# Antibody Fv variants against the kinase BtrW

The Fv covered a largely helical surface of the bacterial serine/threonine-protein kinase BtrW, where exposed hydrophobic side chains lie between a group of glutamates and a glycine-rich loop. No binding was measured; all structures and outcomes came from computational prediction.

Target: MIMKKMPARVESLHELLTFIRAEAKKRGFSESALNRIELVAEEALVNVFVHGYAKGQGQVEVRCLVADDPSLTIEIHDTGVAFDPLSLADPDVQSDLTKRKIGGMGVFFIRKMTDRVAYRREGNSNILAMTFLNR

Starting Fv: VH: EVQLVQSGAEVKKPGASVKVSCKASGYTFTSYLVHWVRQAPGQGLEWIGGIVPKVDETFYRRKFQGRVTMTADTSTSTVYMELSSLRSEDTAVYYCARLRISRPTDTYWGQGTLVTVSS VL: DVQVTQSPSSLSASVGDRVTITCRSSESLDFGGGYSSLSWYLHKPGKAPQLLIYEASTRASGVPDRFSGSGSGTDFTLTISSLQPEDFATYYCQQLRDPFLTFGQGTKVEIK

In silico complex, binder last:
């Protein structure tokens, strides 16, 4: 597992996307797949920059998880303001991405271009996990 | 400087097709989405659909599904919108726009293309 | 689909007037962090639409102070504090929550 932590600001975007693309390239993803991964990651990261913290005063951590199968999971971790006013779920329970309300167009792209997507809350961290299969 | 330059006005008959071009400059073409919006006379702005040149993916408003095709040519940084089976109600000014929901300050519009559909 | 409805459809005003336009959404446009996904555009015939306000209340770069946006949830307002000759145009709210973009039907602000 490889990770990169940066300020949750638009200025961090290029470096985080370069990191993600490089890790996906190591896994043998095609150029077309790399473009899809980068687009999805950008939408998810900008959502954190704009909506996760007031005036971009936080950190974001990107984790690239690899398994034995030909897949890549990208996790975006932020410690932004909690948005679950009713703590009904077990902290380990993943919830549907649509319940996060991360923006209509951003959700559309993530769902269309990601093989599996899940959201979870662990302590004070929001975690968006996006899995890409290398077919 | 970011610019979106559209092709010139068109006059078409009902049942024909029209293809409007939108040439982008001043930014990395594949990094942004391009949307198409039209305004018919006396009407408001109506979103038609968009294209993601980076991945060559399109998405259309249901009303236009089946009549609209959007394509991108990355070698010329140009997006095309083709509307078929034209009706008089399709008379409008058609705009391309670089819109990014996550970064609304990065919004730029083409100058518009008048398409007139008349018998 | 999320729909947005503007009021009024048109209005007549003089230079120097205070103008208020409302936009109501069929669903809440609120996100976490206190943001609302609602934008306001100005549009003149023969010109491209111009972004005025995004995230309900933030002025776009270069937009004069006389333009202000407010509201949250389903109810939003654009205010022009002192109308200028260049402000006679049609104004649109636009929602950004639905995967598809939706514009209000427009409010035409006419001279005199």
């Amino acid at each position: 597992m490889i990770m990169k932590k940066m300020p949750a600001r638009v200025e961090s975007l290029h470096e985080l996307l370069t990191f993600i693309r490089a890790e996906a390239k190591k896994r043998g993803f095609s150029e077309s797949a790399l473009n899809r991964i980068e687009l999805v990651a950008e939408e998810a990261l900008v959502n954190v920059f704009v909506h996760g913290y007031a005036k971009g005063q936080g950190q974001v951590e990107v984790r690239c998880l690899v398994a034995d199968d030909p897949s890549l999971t990208i996790e975006i971790h932020d410690t932004g303001v909690a948005f679950d006013p009713l703590s009904l779920a077990d902290p380990d329970v993943q919830s549907d991405l649509t319940k996060r309300k991360i923006g209509g167009m951003g959700v559309f792209f993530i769902r269309k271009m990601t093989d599996r997507v899940a959201y979870r809350r662990e302590g004070n961290s929001n975690i968006l996990a996006m899995t890409f299969l290398n077919r | 400087e970011v610019q979106l330059v559209q092709s010139g006005a068109e006059v078409k008959k009902p049942g024909a097709s029209v293809k409007v071009s939108c040439k982008a400059s001043g930014y990395t073409f594949t990094s942004y989405l391009v949307h198409w919006v039209r305004q018919a006379p006396g009407q408001g702005l109506e979103w038609i659909g968009g294209i993601v040149p980076k991945v060559d993916e399109t998405f259309y408003r249901r009303k236009f599904q089946g009549r609209v095709t959007m394509t991108a040519d990355t070698s010329t940084s140009t997006v095309y919108m083709e509307l078929s089976s034209l009706r008089s109600e399709d008379t409008a000014v058609y705009y391309c726009a670089r819109l990014r929901i996550s970064r609304p300050t990065d919004t730029y519009w083409g100058q518009g293309t008048l398409v007139t559909v008349s018998s | 689909d999320v729909q947005v409805t503007q009021s009024p459809s048109s209005l007549s005003a003089s230079v120097g007037d205070r103008v208020t336009i409302t936009c109501r959404s069929s669903e809440s446009l609120d996100f976490g962090g206190g943001y609302s996904s609602l934008s306001w555009y100005l549009h003149k015939p023969g010109k491209a639409p111009q972004l005025l306000i995004y995230e309900a209340s933030t002025r776009a770069s270069g937009v004069p102070d006389r333009f202000s946006g407010s509201g949250s949830g389903t109810d939003f307002t654009l205010t022009i504090s002192s109308l200028q000759p260049e402000d006679f145009a049609t104004y649109y709210c636009q929602q950004l929550r639905d995967p598809f973009l939706t514009f209000g039907q427009g409010t035409k602000v006419e001279i005199k």

Binder residues are marked HC (heavy chain) or LC (light chain), and unmarked residues belong to BtrW. Numbering is sequential along each chain.

## HC R103V + LC R97E

HC Arg103 in CDR-H3 formed a salt bridge with Glu42, while LC Arg97 in CDR-L3 sat near the similarly charged Lys101. The pair amounted to a predicted downgrade to binding. The candidate could not be placed reliably, so any benefit from reversing the charge near Lys101 was apparently insufficient.

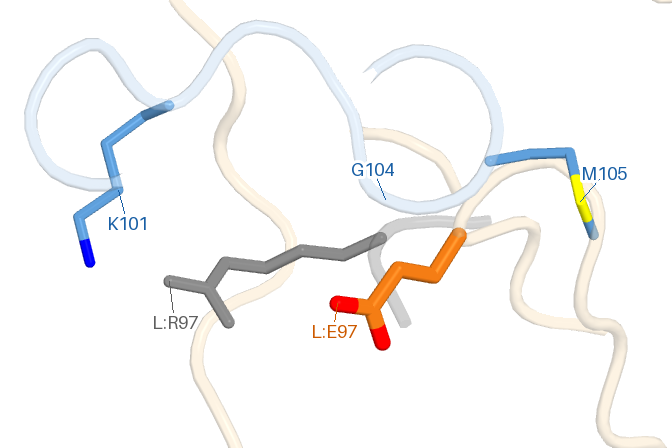
LC R97E overlaid on the parent pose near Lys101, Gly104 and Met105, with the old side chain gray, the new orange and target residues blue. Dashes in these pictures mark polar contacts in a single prediction; some don't hold up in repeat predictions, and the text doesn't count them.

## HC E57Q + HC F59I + LC P99V

In CDR-H2, HC Glu57 made salt bridges with Arg36 and Lys112, and HC Phe59 touched Met105. LC Pro99 in CDR-L3 lay against Phe108. With these mutations, modelled binding appeared diminished. No dependable pose emerged, perhaps because a charge and two rings were lost without compensating packing.

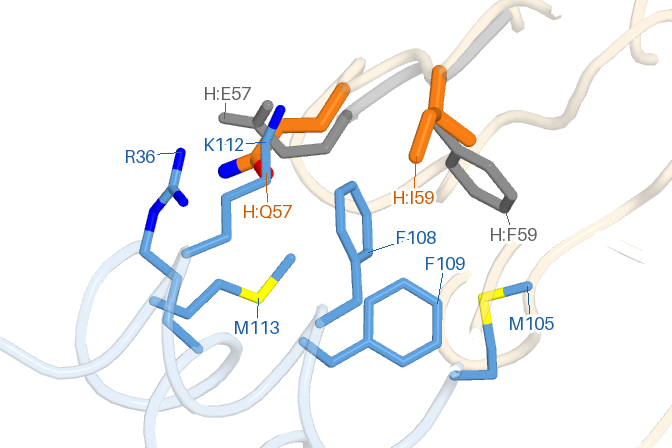
HC E57Q + HC F59I overlaid on the parent pose near Arg36, Met105 and Lys112.

## HC F29K + HC L33I + LC T58N

In CDR-H1, HC Leu33 touched Phe109, while HC Phe29 had no steady contact, nor did LC Thr58 in CDR-L2. Predicted binding improved greatly, and this candidate became the parent sequence. The Fv shifted, letting HC Ser31 hydrogen-bond to Glu42. HC Lys29 only grazed Val10 and Leu13, and the other new residues made no steady contact, suggesting an indirect benefit through repositioning.

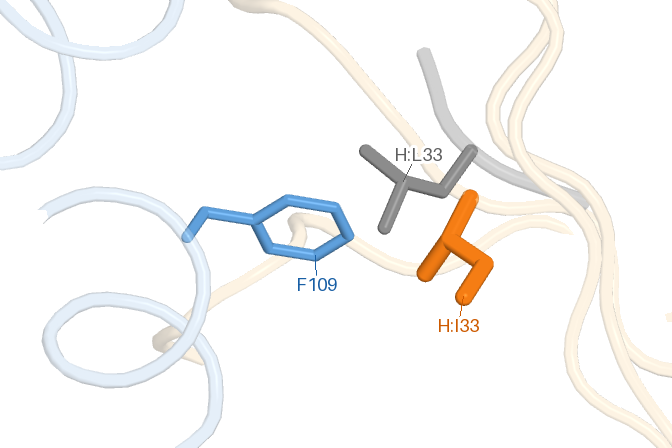
HC L33I beside Phe109.

## HC K54N + HC R100W + HC I101M

HC Lys54 in CDR-H2 paired with Glu38. In CDR-H3, HC Arg100 touched Val46, and HC Ile101 nestled among Leu39, Glu43, Met105 and Phe109. Think of this set as a large predicted downgrade. The pose became uncertain, possibly because a salt bridge disappeared while a closely fitted loop was reshaped.

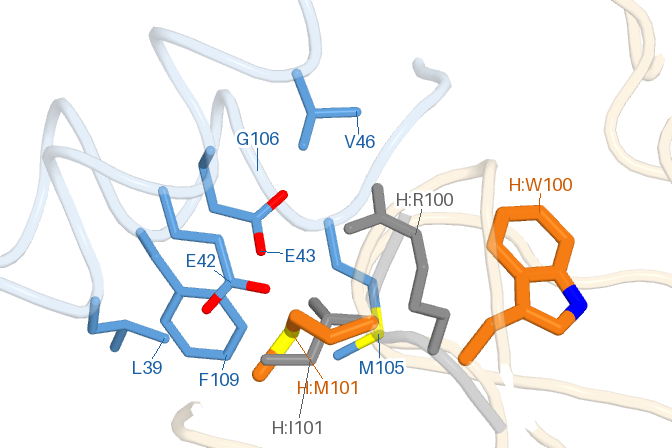
HC I101M + HC R100W near Leu39, Glu43, Val46 and Phe109.

## HC E57W + HC R103V

HC Glu57 paired with Lys112 and touched Met113, while HC Arg103 now rested on Val50. In their replacements' presence, computed binding appeared unaffected, and the parent sequence stayed. HC Trp57 lay against Phe108, Phe109 and Lys112, and HC Val103 still reached Val50. Aromatic packing may have offset the lost salt bridge.

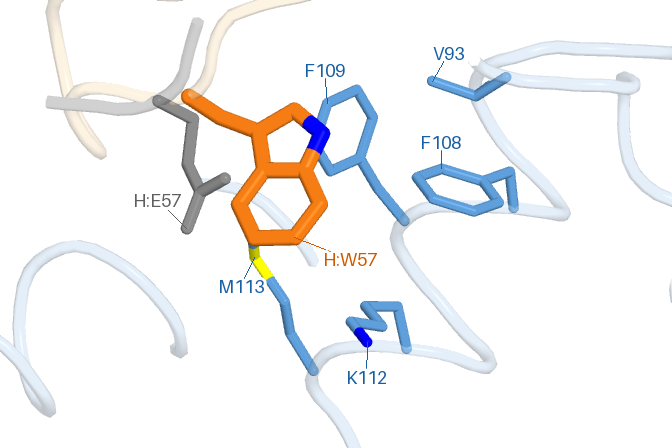
HC E57W near Phe108, Phe109, Lys112 and Met113.

## HC V52I + HC V55I + LC F31L + LC P99V

In CDR-H2, HC Val52 touched Phe109, and HC Val55 met Asn35, Arg36, Leu39 and Met113. LC Phe31 in CDR-L1 touched Leu88, and LC Pro99 met Met105 and Phe108. Predicted binding deteriorated after these mutations. Both isoleucines kept the same partners, but LC Leu31 moved to Gly104, LC Val99 lost Met105, and HC Phe59 lost Phe109. Poorer coverage of the hydrophobic patch was a plausible cause.

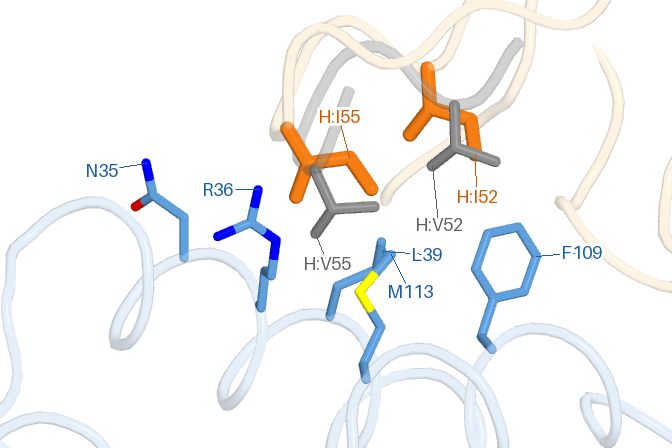
HC V55I + HC V52I near Asn35, Leu39, Phe109 and Met113.

## HC S31N + LC R97W

HC Ser31 in CDR-H1 hydrogen-bonded to Glu42, and LC Arg97 skimmed the loop from Lys101 to Gly104. This pair was a predicted upgrade and was carried forward. In a shifted pose, HC Asn31 hydrogen-bonded to Glu42, Glu43 and the Leu39 backbone, while LC Trp97 leaned on Lys101. A wider polar network or less positive charge near Lys101 could have helped.

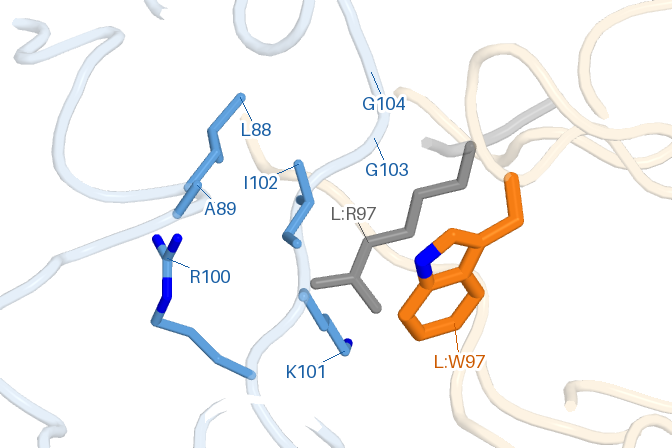
LC R97W beside Lys101, Ile102, Gly103 and Gly104.

## HC N31S + HC R100P + LC L96S + LC W97R

Two mutations reversed the previous pair, removing HC Asn31 from its hydrogen-bond network and LC Trp97 from Lys101. HC Arg100 had salt bridges with Glu42 and Glu43, and LC Leu96 in CDR-L3 had no steady partner. With all four present, modelled binding appeared enhanced, giving a new parent sequence.

HC Pro100 made no steady contact and LC Ser96 only brushed Met105, but the pose moved: HC Lys29 settled on Val10, HC Ile101 on Met105 and HC Ser102 on Val46. Proline restricts the backbone and may have shaped CDR-H3 favorably, although its effect was not separated from that of LC L96S.

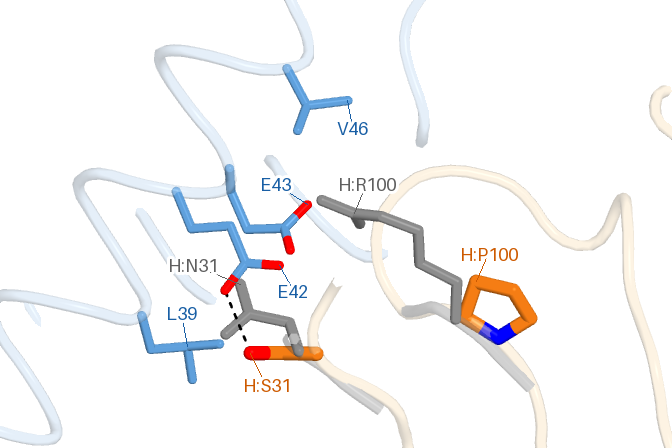
HC N31S + HC R100P near Leu39, Glu42, Glu43 and Val46.

## HC I101V + LC E55W

HC Ile101 contacted Leu39, Glu43, Met105 and Phe109, while LC Glu55 in CDR-L2 scarcely reached Lys101. Computed binding deteriorated after the change. HC Val101 retained only Phe109, and LC Trp55 met Val50. Valine, one carbon smaller, probably could not span the site, though CDR-L1 also lost contacts with Lys101 and Ile102.

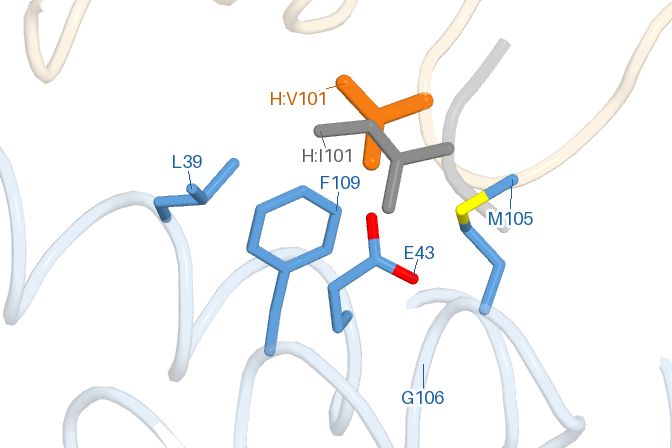
HC I101V among Leu39, Glu43, Met105 and Phe109.

## HC K29V + LC D30V + LC R97G + LC D98W

HC Lys29 touched Val10, and LC Asp30 in CDR-L1 had no steady contact. In CDR-L3, LC Arg97 grazed Gly104 and Met105, and LC Asp98 met Phe108. Think of these as a large downgrade to predicted binding. LC Trp98 kept Phe108, but HC Val29 lost Val10, and the shifted CDR-H2 gave up contacts with Asn35 and Leu39. Reshaping CDR-L3 may have tilted the whole Fv.

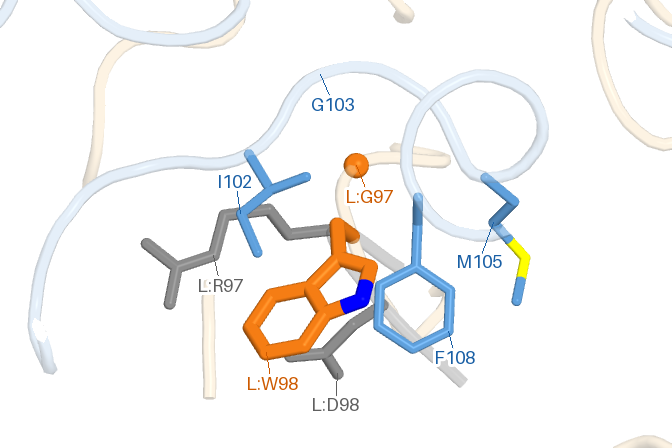
LC D98W + LC R97G near Ile102, Met105 and Phe108.

## LC F31D + LC Y35M

In CDR-L1, LC Phe31 touched Ile102 and Gly104, and LC Tyr35 touched Lys101. With both mutated, predicted binding appeared unaffected, and neither change was kept. LC Asp31 formed a backbone-to-backbone hydrogen bond with Gly103, and LC Met35 met His51. The new contacts seemingly balanced the old.

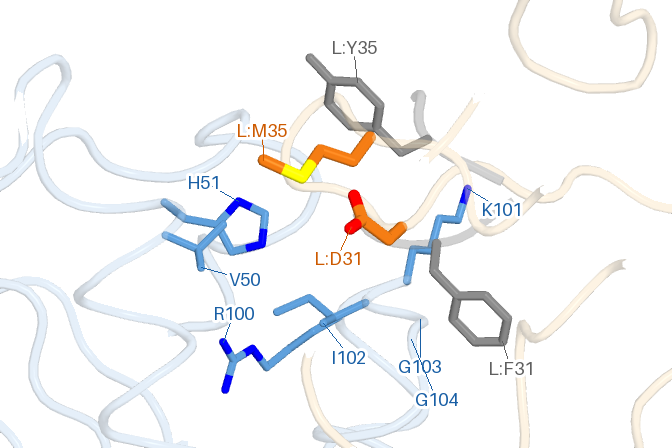
LC F31D + LC Y35M near His51, Lys101, Ile102 and Gly103.

## HC K54E + HC E57R + LC R97E

HC Lys54 paired with Glu38 and HC Glu57 with Lys112, while LC Arg97 brushed Gly104 and Met105. After the three charge reversals, modelled binding deteriorated sharply. No reliable complex was obtained, plausibly because two attractive pairs became repulsive, although the LC mutation could also have contributed.

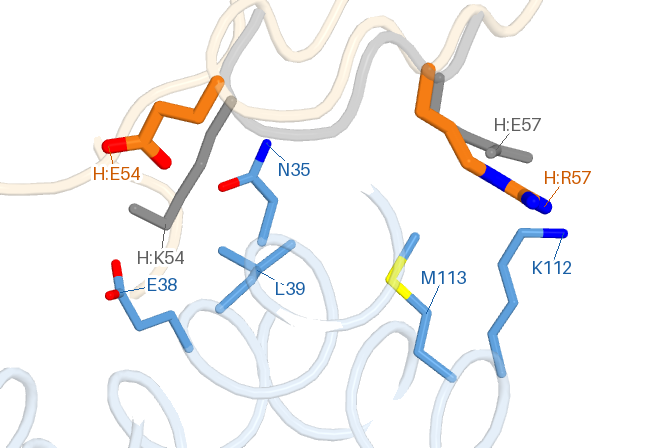
HC K54E + HC E57R overlaid on the parent pose near Glu38 and Lys112.

## LC F31D + LC G32D + LC Y35F + LC P99F

LC Phe31 and LC Tyr35 lay along the target's glycine-rich loop, and LC Gly32 grazed Leu88 and Lys101. LC Pro99 contacted Met105, Phe108 and Phe109. The combination was a large predicted downgrade. LC Phe99 kept those partners and LC Asp32 reached Lys101, but the Fv moved, losing HC contacts with Val10 and Asn35. Replacing glycine and proline may have altered the LC loop shapes.

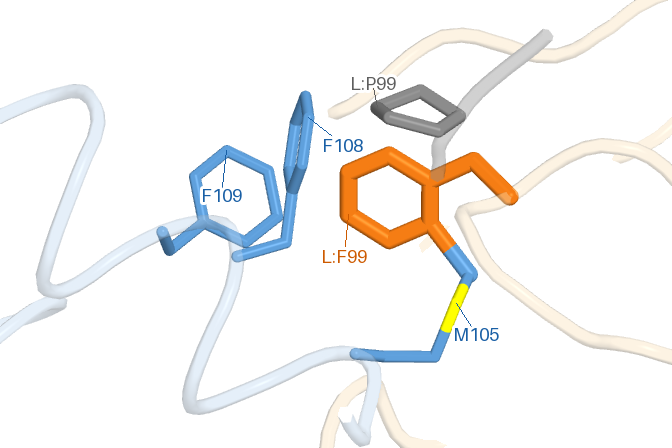
LC P99F against Met105, Phe108 and Phe109.

## LC N58E + LC S96R

LC Asn58 had no steady contact, and LC Ser96 lightly touched Met105. In the presence of this pair, computed binding appeared unchanged, so the parent sequence was retained. LC Arg96 rested on Met105, and LC Glu58 found no partner. Neither charge formed a salt bridge with BtrW, perhaps explaining the neutral result.

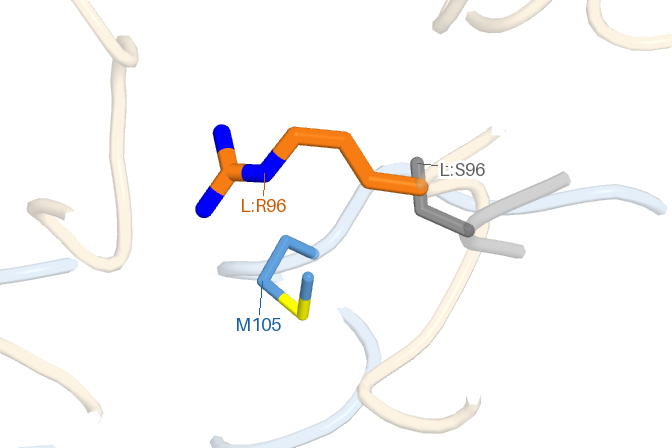
LC S96R beside Met105.

## HC S31Y + HC V52F + HC I101K + LC Y35W

HC Ser31 hydrogen-bonded to Glu42, HC Val52 touched Phe109, HC Ile101 occupied its mostly hydrophobic site, and LC Tyr35 met Lys101. Predicted binding deteriorated greatly after these mutations. HC Lys101 paired with Glu43 but lacked the isoleucine's packing, HC Tyr31 lost the hydrogen bonds, and the shifted pose separated HC Lys54 from Glu38. These losses probably outweighed new contacts from HC Phe52 to Leu39 and LC Trp35 to His51.

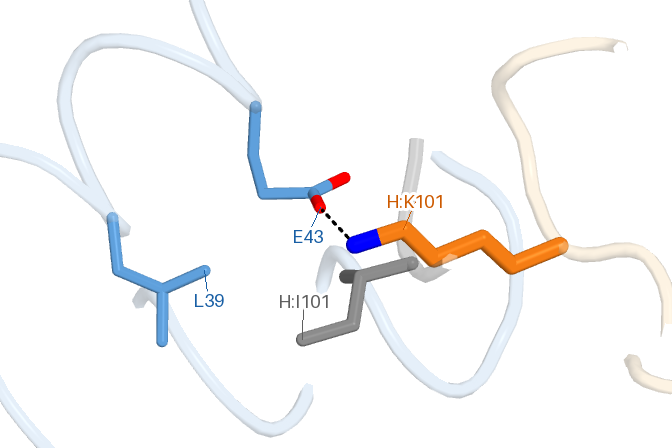
HC I101K near Leu39 and Glu43, with the parent overlaid on the new pose.

## HC E57Y + LC F31Y

HC Glu57 paired with Lys112 and touched Met113, while LC Phe31 met Ile102 and Gly104. Think of this pair as neutral for predicted binding; it was not carried forward. HC Tyr57 covered Phe109, Lys112 and Met113, and LC Tyr31 met Gly103 and Gly104. HC Phe59 lost its contacts, suggesting that one ring merely displaced another.

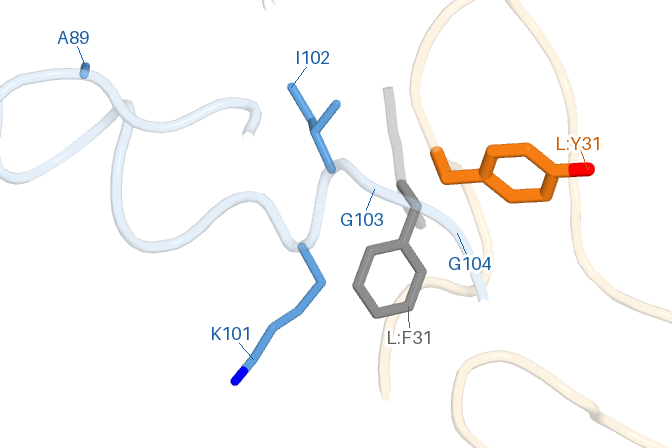
LC F31Y beside Ile102, Gly103 and Gly104.

## The resulting design

The best design carried HC F29K + HC L33I + HC R100P + LC T58N + LC L96S. It had a confidently modelled interface and was predicted to bind far better than the start.

Sequence: VH: EVQLVQSGAEVKKPGASVKVSCKASGYTKTSYIVHWVRQAPGQGLEWIGGIVPKVDETFYRRKFQGRVTMTADTSTSTVYMELSSLRSEDTAVYYCARLPISRPTDTYWGQGTLVTVSS VL: DVQVTQSPSSLSASVGDRVTITCRSSESLDFGGGYSSLSWYLHKPGKAPQLLIYEASNRASGVPDRFSGSGSGTDFTLTISSLQPEDFATYYCQQSRDPFLTFGQGTKVEIK

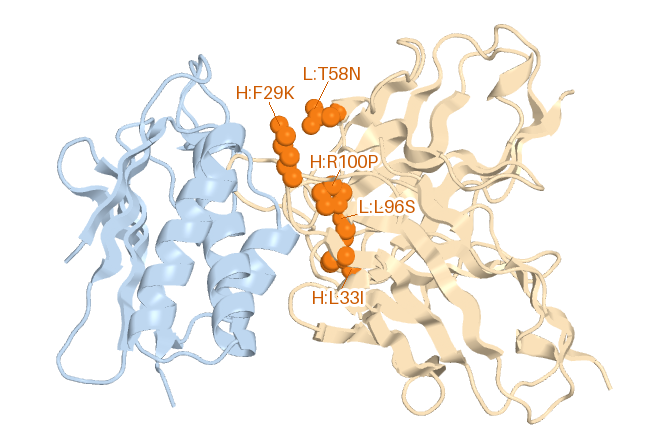
The final complex, with BtrW pale blue, the Fv pale orange and side chains differing from the start as orange spheres.

## What BtrW wanted from a binder

The predictions favored hydrophobic coverage of Leu39, Met105, Phe108, Phe109 and Met113, supplied by HC Ile101, HC Ile33, HC Val52, HC Val55, HC Phe59 and LC Pro99. Along the acidic edge, they favored positive HC Lys54 opposite Glu38 and a small hydrogen-bonding residue, serine or asparagine, at HC position 31. Proline suited HC position 100, at least alongside LC Ser96.

HC position 57 accepted glutamate or a large aromatic, and LC positions 31 and 35 allowed some variety. The predictions disfavored candidates that reversed the CDR-H2 charges, shortened or charged HC Ile101, or replaced LC Pro99. Because every candidate combined mutations, these preferences for individual positions remain inferences.